The target is a DUF1918 domain-containing protein from Streptomyces.

Target sequence: MSGERKRRAWVGDLIHDQDADRRGIVEDVRGGATWVLRPEYGPHRWTSQQPDRLRVIKTREERLRDCDT

Starting antibody Fv, numbered sequentially along each chain: VH: EVQLVQSGAEVKKPGASVKVSCKASGYNFAEAALHWVRQAPGQGLEWIGYIFPLFGDTTYARKFQGRVTMTADTSTSTVYMELSSLRSEDTAVYYCARNDGTKEGLRGYWGQGTLVTVSS VL: DVQVTQSPSSLSASVGDRVTITCRSSQSLSDPFDNNLLSWYLHKPGKAPQLLIYEASTRASGVPDRFSGSGSGTDFTLTISSLQPEDFATYYCQQTLITPRTFGQGTKVEIK

Structure prediction before any mutation:
């Protein structure tokens, strides 16, 4: 059941952006309307105003557990 | 090491369908998009679409909407691209591909290509 | 959809020549952080395409220094500083800002 994520993307989540076709971590949510995303590698952030098209791969909590191991 | 290995060449008649496979290894298959690109003889590269296997999300170029279906089998780490209602202009080499981010920058990975020939 | 157009469609050159190929986009490929989402590929018959440049000017891993990319917004250039025998191929730009990820029509670089 690892494929289905229905949670709204939030700060610290790893997501796939369906429009940009990019993986990233939500860095900030500005004014409830703009999601700021950073890649796992490199400096080049981007934004999305379509949070429904940001599919959560791992929640922040899941990411933190993986980092500790 | 990332590898993408595609199924072999196909010969089809107009009106048929073809299903090309791309078996992936060396990375987390479910959590990375896999793209399909084709090149017809004498033509340039043409993006068909992608699938994100974890969710089964697909995005197709408008030209192929309604004729292409991409699916993924996470148990075998294999993506399939099916193209229906084939015409002679669908004769092309079909590639699966991904770009992978590393600490050293992006690296492109492509399958070896699958020739699909549509002839009467 | 975003269109990208290459120039020239073909060119003839000798080993050692400096080669430039241009790509023009129907709309800006800059994002809000000033990234320019344009890639360059090399393609030879019978082989898979090879990523050369991404984000307008960054060489992909393993790509020789003679390949460089420049440009921003709508206008981009691929430069090969000293053409080698293995560089005779068709080159494609591709916009990667949004889907569908459209390719230019290609530029064939032929031996003179």
């Amino acid at each position: 059941m690892s494929g289905e994520r229905k949670r709204r993307a939030w700060v610290g989540d790893l997501i796939h952006d369906q429009d940009a076709d990019r993986r990233g971590i939500v860095e900030d949510v500005r004014g409830g309307a703009t999601w700021v995303l950073r890649p796992e590698y490199g400096p080049h952030r981007w934004t999305s105003q379509q949070p429904d098209r940001l599919r959560v791969i791992k929640t922040r909590e899941e990411r933190l557990r993986d980092c500790d191991t | 090491e990332v590898q993408l290995v595609q199924s072999g060449a196909e010969v089809k008649k107009p009106g048929a369908s073809v299903k090309v496979s791309c078996k992936a290894s060396g990375y987390n298959f479910a959590e990375a998009a896999l793209h399909w690109v084709r090149q017809a003889p004498g033509q340039g590269l043409e993006w068909i679409g992608y699938i994100f296997p974890l969710f089964g999300d697909t995005t197709y170029a408008r030209k192929f909407q309604g004729r292409v279906t991409m699916t993924a089998d996470t148990s075998t780490s294999t993506v399939y691209m099916e193209l229906s209602s084939l015409r002679s202009e669908d004769t092309a080499v079909y590639y699966c591909a991904r770009n992978d981010g590393t600490k050293e920058g992006l690296r492109g990975y492509w399958g070896q290509g699958t020739l699909v020939t549509v002839s009467s | 959809d975003v269109q990208v157009t290459q120039s020239p469609s073909s060119l003839s050159a000798s080993v050692g020549d400096r080669v430039t190929i241009t790509c023009r986009s129907s709309q800006s490929l800059s994002d809000p952080f000033d990234n320019n989402l344009l890639s360059w590929y090399l393609h030879k018959p019978g082989k898979a395409p090879q990523l050369l440049i991404y984000e307008a000017s960054t060489r992909a891993s393993g790509v020789p220094d003679r390949f460089s990319g420049s440009g921003s917004g709508t206008d981009f250039t691929l430069t090969i500083s000293s053409l080698q025998p293995e560089d005779f191929a068709t080159y494609y730009c591709q916009q990667t800002l949004i889907t569908p990820r459209t390719f230019g029509q290609g530029t064939k670089v032929e031996i003179k």

All structures and binding outcomes described here are computed predictions, and none has been measured in the laboratory.

## Trial 1: heavy 52

What does F to W at position 52 of the heavy chain do?

Result: The modelled interaction gets weaker, and the starting design remains the current lead. Heavy F52, in CDR-H2, rests against target H16 and I57. The larger tryptophan ring may fit that surface poorly, but the predicted complex is too uncertain to show where it goes.

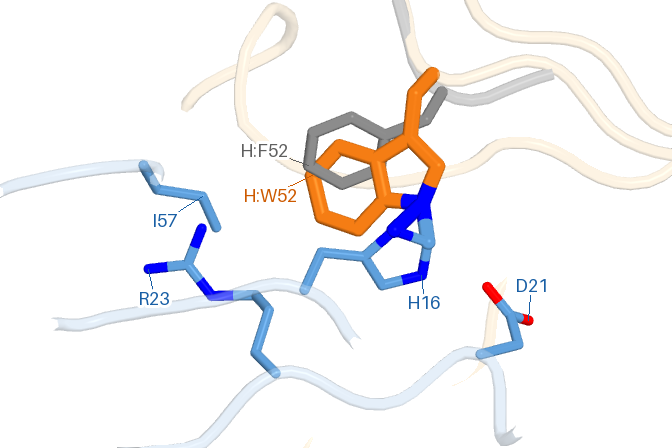
Heavy F to W at position 52 beside target H16, D21, R23 and I57, with the old side chain gray, the new one orange and target residues blue. Each close-up shows one of several predicted models, with close polar atoms joined by dashes; the discussion ignores those that don't recur across predictions.

## Trial 2: heavy 52

How does an acid fare at the same site, with heavy F to E at position 52?

Result: This variant is far less likely to bind, by the model, and is dropped. No reliable binding arrangement emerges. Glutamate removes the ring that meets target H16 and I57, and a charge is probably a poor partner for the nonpolar isoleucine.

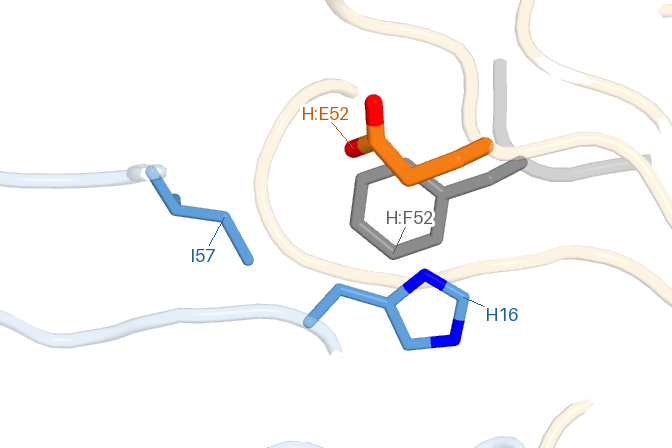
Heavy F to E at position 52, with target H16 and I57.

## Trial 3: heavy 55 and 102

What comes of pairing F to E at position 55 with T to I at position 102, both in the heavy chain?

Result: The pair underperforms badly in silico and is set aside. Heavy F55, in CDR-H2, lies against target G3, R55 and I57, whereas heavy T102, in CDR-H3, only grazes target Y41. The variant cannot be placed on the target with confidence. Losing the aromatic packing is a plausible cause, though the two substitutions are not tested separately.

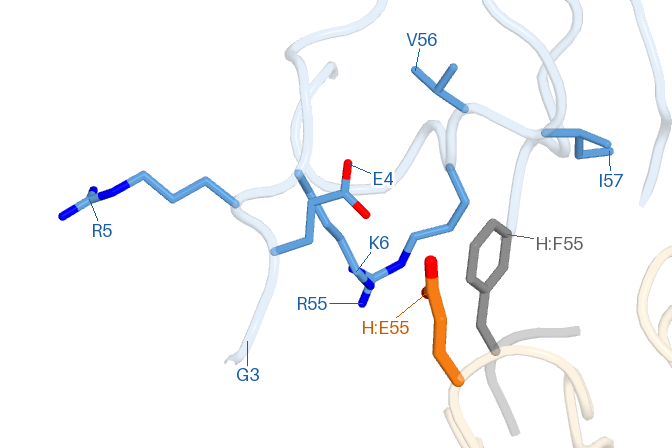
Heavy F to E at position 55, with target G3, R55, V56 and I57 among the residues shown.

## Trial 4: heavy 102

What is the effect of heavy T to F at position 102?

Result: Predicted binding stays about the same, so the current lead stands. Threonine brushes target Y41, and phenylalanine finds no lasting contact at all. A bigger hydrophobic side chain seems to offer little when it has no surface to settle on.

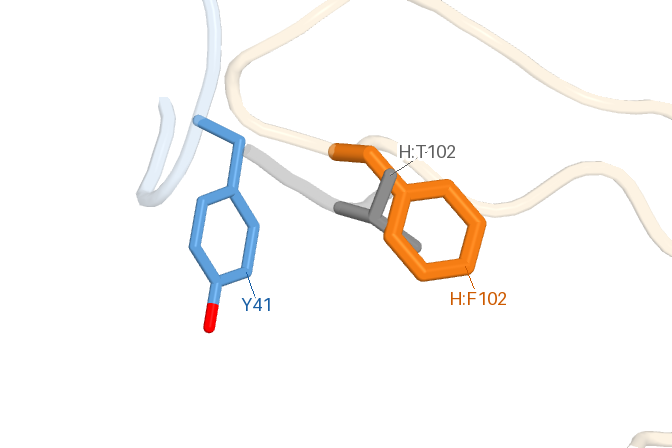
Heavy T to F at position 102, with target Y41.

## Trial 5: heavy 52

Does adding a hydroxyl matter, with heavy F to Y at position 52?

Result: The substitution is computed to be roughly neutral and is not kept. Tyrosine still meets target H16 but no longer I57. Heavy K103 also loses its packing against target Y41, and light R101 its salt bridge to target D21. These losses do not show in the outcome. Taken with tryptophan and glutamate, tyrosine suggests that this site prefers a single aromatic ring.

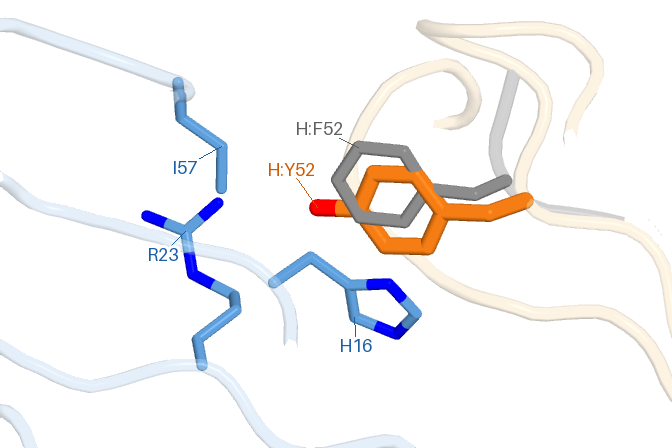
Heavy F to Y at position 52, with target H16, R23 and I57.

## Trial 6: heavy 33

How does the design respond to heavy A to H at position 33, in CDR-H1?

Result: It performs about as before in silico, and alanine stays. Alanine only just reaches target H16 and D21, while histidine hydrogen-bonds to H16 and presses against H16, D21 and R22. Heavy F55 gains contact with target H16 and V56, and heavy D57 bonds to that same histidine, but heavy Y50 loses its packing there. A busier interface need not mean better predicted binding.

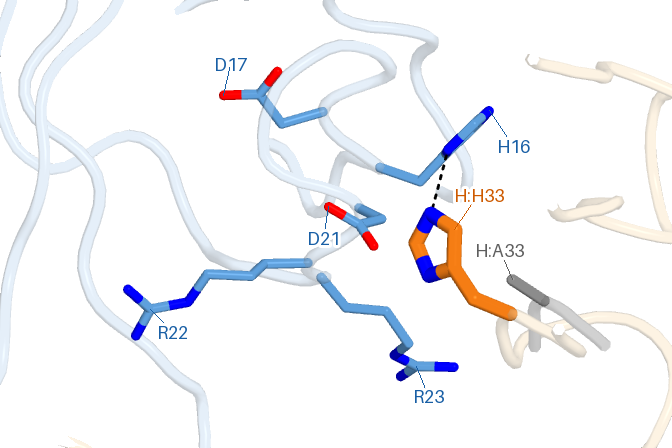
Heavy A to H at position 33, with target H16, D17, D21, R22 and R23.

## Trial 7: heavy 32

What happens one residue earlier, with heavy A to H at position 32?

Result: The modelled interaction gets stronger, and this variant becomes the current lead. Alanine has no consistent contact with the target, whereas histidine lies against target R23. A flat ring can offer a broad surface to an arginine side chain, and this added packing probably accounts for the gain.

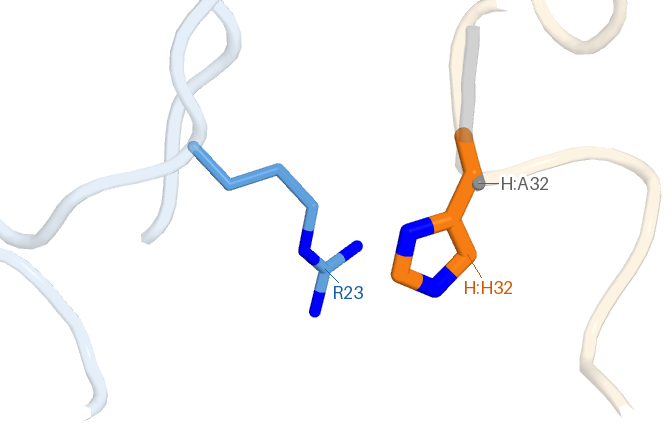
Heavy A to H at position 32, with target R23.

## Trial 8: heavy 103 and light 99

What do heavy K to F at position 103 and light T to S at position 99 do together?

Result: They leave predicted binding essentially level, and neither is carried forward. In CDR-H3, heavy 103 exchanges packing against target Y41 for R22, H44 and W46. In CDR-L3, light 99 goes from skimming target Q18 and D19 to skimming D19 alone.

New hydrogen bonds join heavy N99 to target D21, and the backbones of heavy G101 and target R23. However, heavy E31 loses its backbone bond to that arginine, heavy H32 stops leaning on it, and light N35 loses its packing against target H44. The gains and losses may cancel.

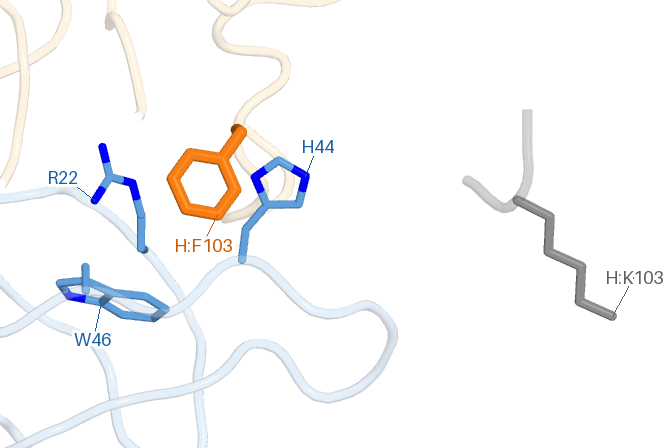
Heavy K to F at position 103, with target R22, H44 and W46 and the old binder overlaid on the new pose.

## Trial 9: heavy 33

How does a branched side chain fare, with heavy A to V at position 33?

Result: The substitution is expected to hurt and is dropped. Valine sits against target H16, where alanine has only faint contact with H16 and D21, but heavy E31 loses its salt bridge to target R23. Since the larger histidine is tolerated in the starting design, branching close to the backbone is a likelier problem than size alone.

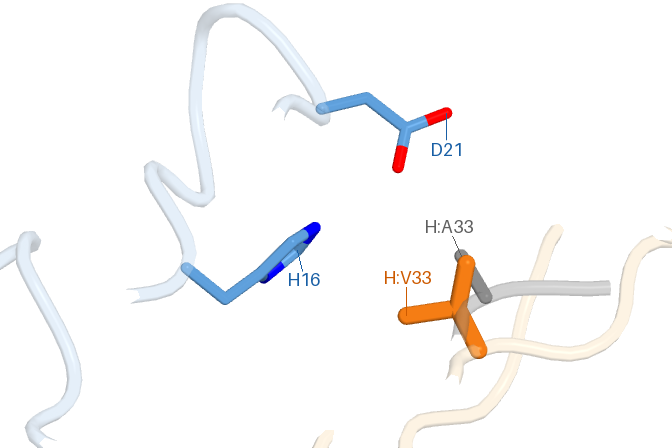
Heavy A to V at position 33, with target H16 and D21.

## Trial 10: light 33 and 97

What follows from F to R at position 33 and L to Q at position 97, both in the light chain?

Result: The combination is computed to be strongly unfavorable, so the current lead is unchanged. Light F33, in CDR-L1, covers target R45, W46 and T47, while arginine holds no stable contact. Light 97, in CDR-L3, goes from grazing target D19 and A20 to grazing only D19. Light N35 also loses its packing against target H44, and light R101 its hydrogen bond to the target A20 backbone. The missing ring may be the main cost, but this trial cannot isolate it.

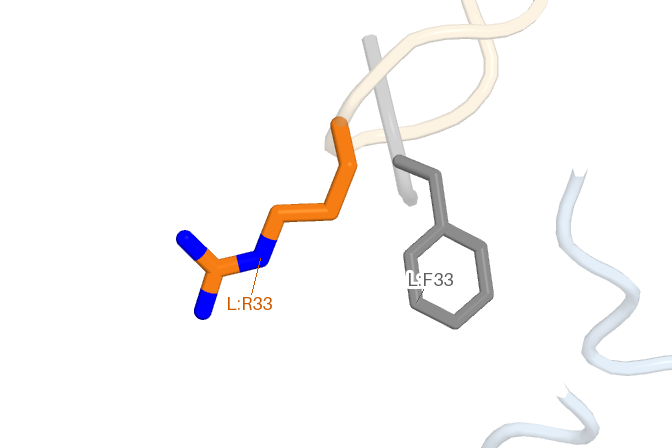
Light F to R at position 33, with the old binder overlaid on the new pose and no target residue near enough to draw.

## Trial 11: heavy 57

What does lengthening an acid do, with heavy D to E at position 57?

Result: The modelled interaction gets much weaker, and aspartate is retained. In this CDR-H2 position, both acids hydrogen-bond to target Q18, pack against Q18 and R55, and form a salt bridge with R55. The contacts therefore do not explain the drop. One possibility is that the extra methylene makes the same interactions more strained.

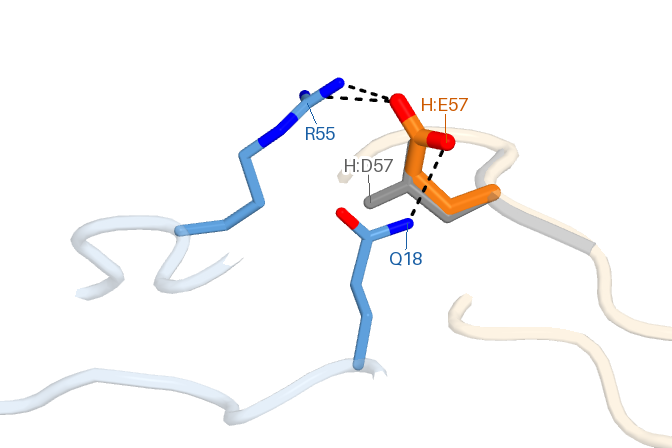
Heavy D to E at position 57, with target Q18 and R55.

## Trial 12: heavy 33 and light 32

How do heavy A to S at position 33 and light P to D at position 32 fare as a pair?

Result: The variant outperforms the current lead in silico, and both substitutions are carried forward. Heavy S33 hydrogen-bonds to target D21, which alanine hardly reaches. In CDR-L1, light D32 turns proline's glancing contact with target T47 into packing and a hydrogen bond. Each short polar side chain finds a partner, so either or both could be responsible.

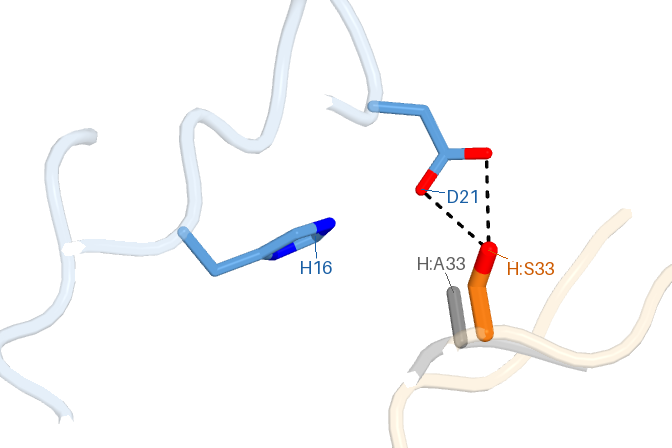
Heavy A to S at position 33, with target H16 and D21.

## Trial 13: heavy 101

What is the effect of heavy G to D at position 101, in CDR-H3?

Result: The design is more likely to bind, by the model, and takes over as the current lead. Glycine makes no persistent contact, and aspartate only brushes target R23 and Y41, so direct contacts explain little. The acid may complement the nearby arginine's charge, or replacing a flexible glycine may steady the loop.

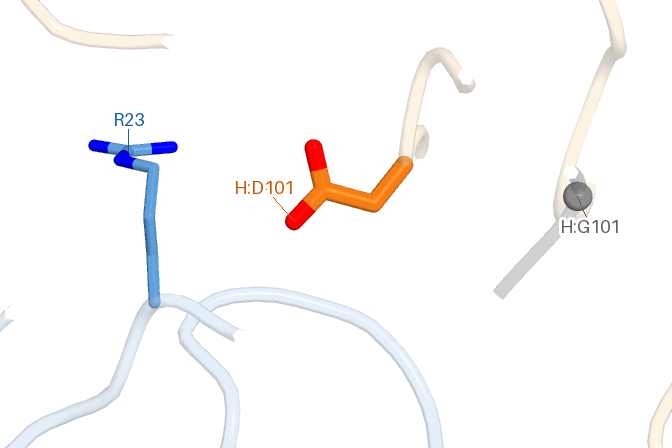
Heavy G to D at position 101, with target R23 and the old binder overlaid on the new pose.

## Trial 14: light 33 and 35

What happens when the light chain takes F to Y at position 33 and N to Q at position 35?

Result: The modelled interaction hardly changes, and the pair is not kept. Tyrosine preserves the packing against target R45, W46 and T47, though not V36. Glutamine still rests on target H44 but lacks asparagine's hydrogen bonds to H44 and the R45 backbone. Light E55 also loses its bond to target H44. Packing may matter more on this patch than those hydrogen bonds.

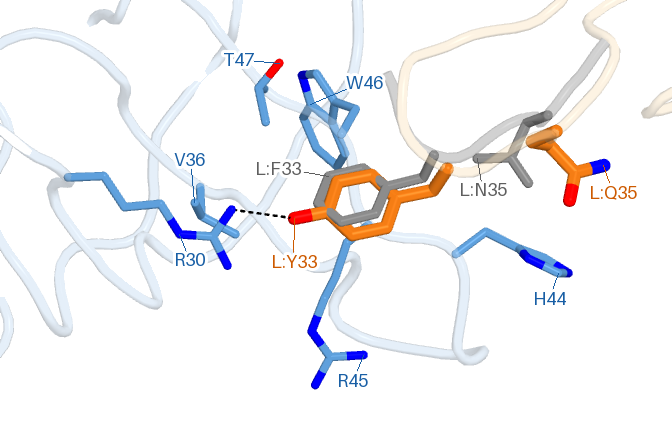
Light F to Y at position 33 and N to Q at position 35, with target R30, V36, H44, R45, W46 and T47.

## Trial 15: light 35 and 101

What about N to E at position 35 with R to W at position 101, both in the light chain?

Result: Together they are expected to make little difference, and the current lead stays. Light E35 keeps the packing against target H44 but gives up the hydrogen bonds to H44 and the R45 backbone. In CDR-L3, light W101 leans on target D21 in place of arginine's salt bridge. The new packing may offset the lost polar contacts, or those contacts may contribute little.

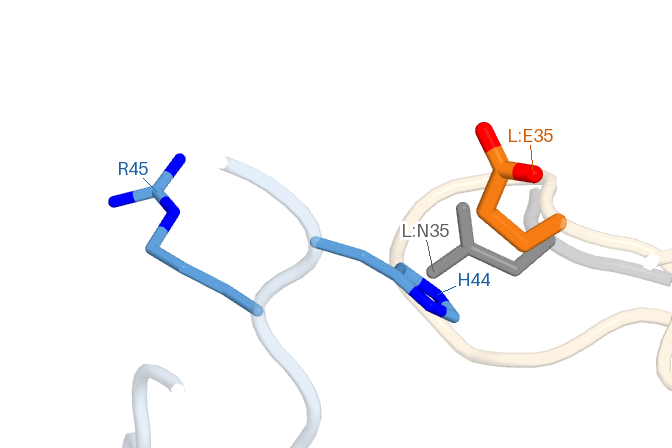
Light N to E at position 35, with target H44 and R45.

## Trial 16: heavy 104

What does shortening an acid do, with heavy E to D at position 104?

Result: The substitution is computed to be about neutral, and glutamate remains. Neither side chain engages the target steadily from this CDR-H3 position, which probably explains why length matters so little here.

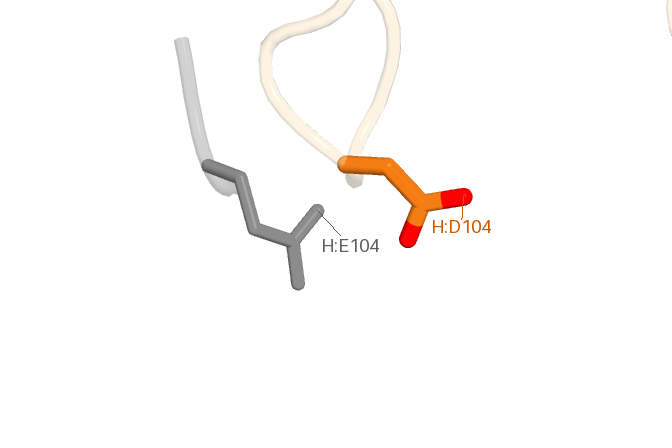
Heavy E to D at position 104, with the old binder overlaid on the new pose and no target residue near enough to draw.

## The overall best design

Which design comes out ahead?

The design from trial 13 does, and it far outperforms the start in silico. It carries heavy A to H at position 32, A to S at position 33 and G to D at position 101, plus light P to D at position 32. Its interface is predicted with confidence.

Final sequence: VH: EVQLVQSGAEVKKPGASVKVSCKASGYNFAEHSLHWVRQAPGQGLEWIGYIFPLFGDTTYARKFQGRVTMTADTSTSTVYMELSSLRSEDTAVYYCARNDDTKEGLRGYWGQGTLVTVSS VL: DVQVTQSPSSLSASVGDRVTITCRSSQSLSDDFDNNLLSWYLHKPGKAPQLLIYEASTRASGVPDRFSGSGSGTDFTLTISSLQPEDFATYYCQQTLITPRTFGQGTKVEIK

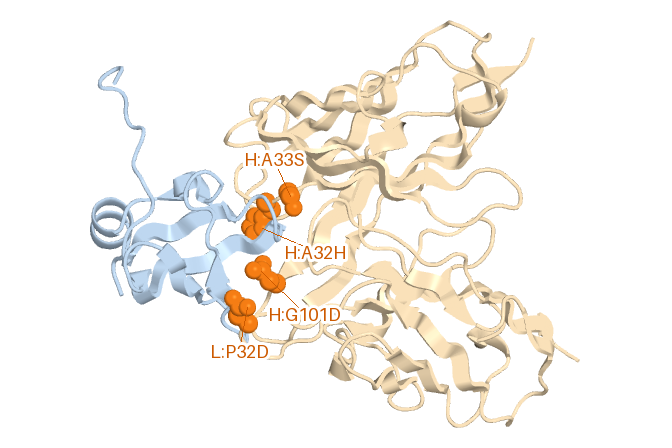
The whole final complex, with the target pale blue, the binder pale orange and side chains that differ from the start as orange spheres.

## What the predictions favor

What does this target want from a binder?

The predictions favor aromatic packing on two patches. On one, heavy Y50, F52, L54 and F55 together cover target H16, I57 and their neighbors, with phenylalanine or tyrosine suiting heavy 52. On the other, light F33 spans target V36, R45, W46 and T47, and tyrosine also appears acceptable.

Around these rings, the favored design has a histidine at heavy 32 against target R23, with an aspartate nearby at heavy 101. Short polar side chains supply specific links: heavy D57 to target Q18 and R55, heavy S33 (alongside heavy H35) to target D21, and light D32 to target T47. The benefit of heavy S33 and light D32 is seen only as a pair.

The predictions argue against tryptophan or glutamate at heavy 52, valine at heavy 33 and the longer acid at heavy 57. Replacing the rings at heavy 55 or light 33 with charged residues also looks risky, although each is tested only with a second substitution. The roughly neutral trials involving heavy 102, 103 and 104 and light 35, 99 and 101 suggest more freedom at those positions, but no predicted gain from the variants tried.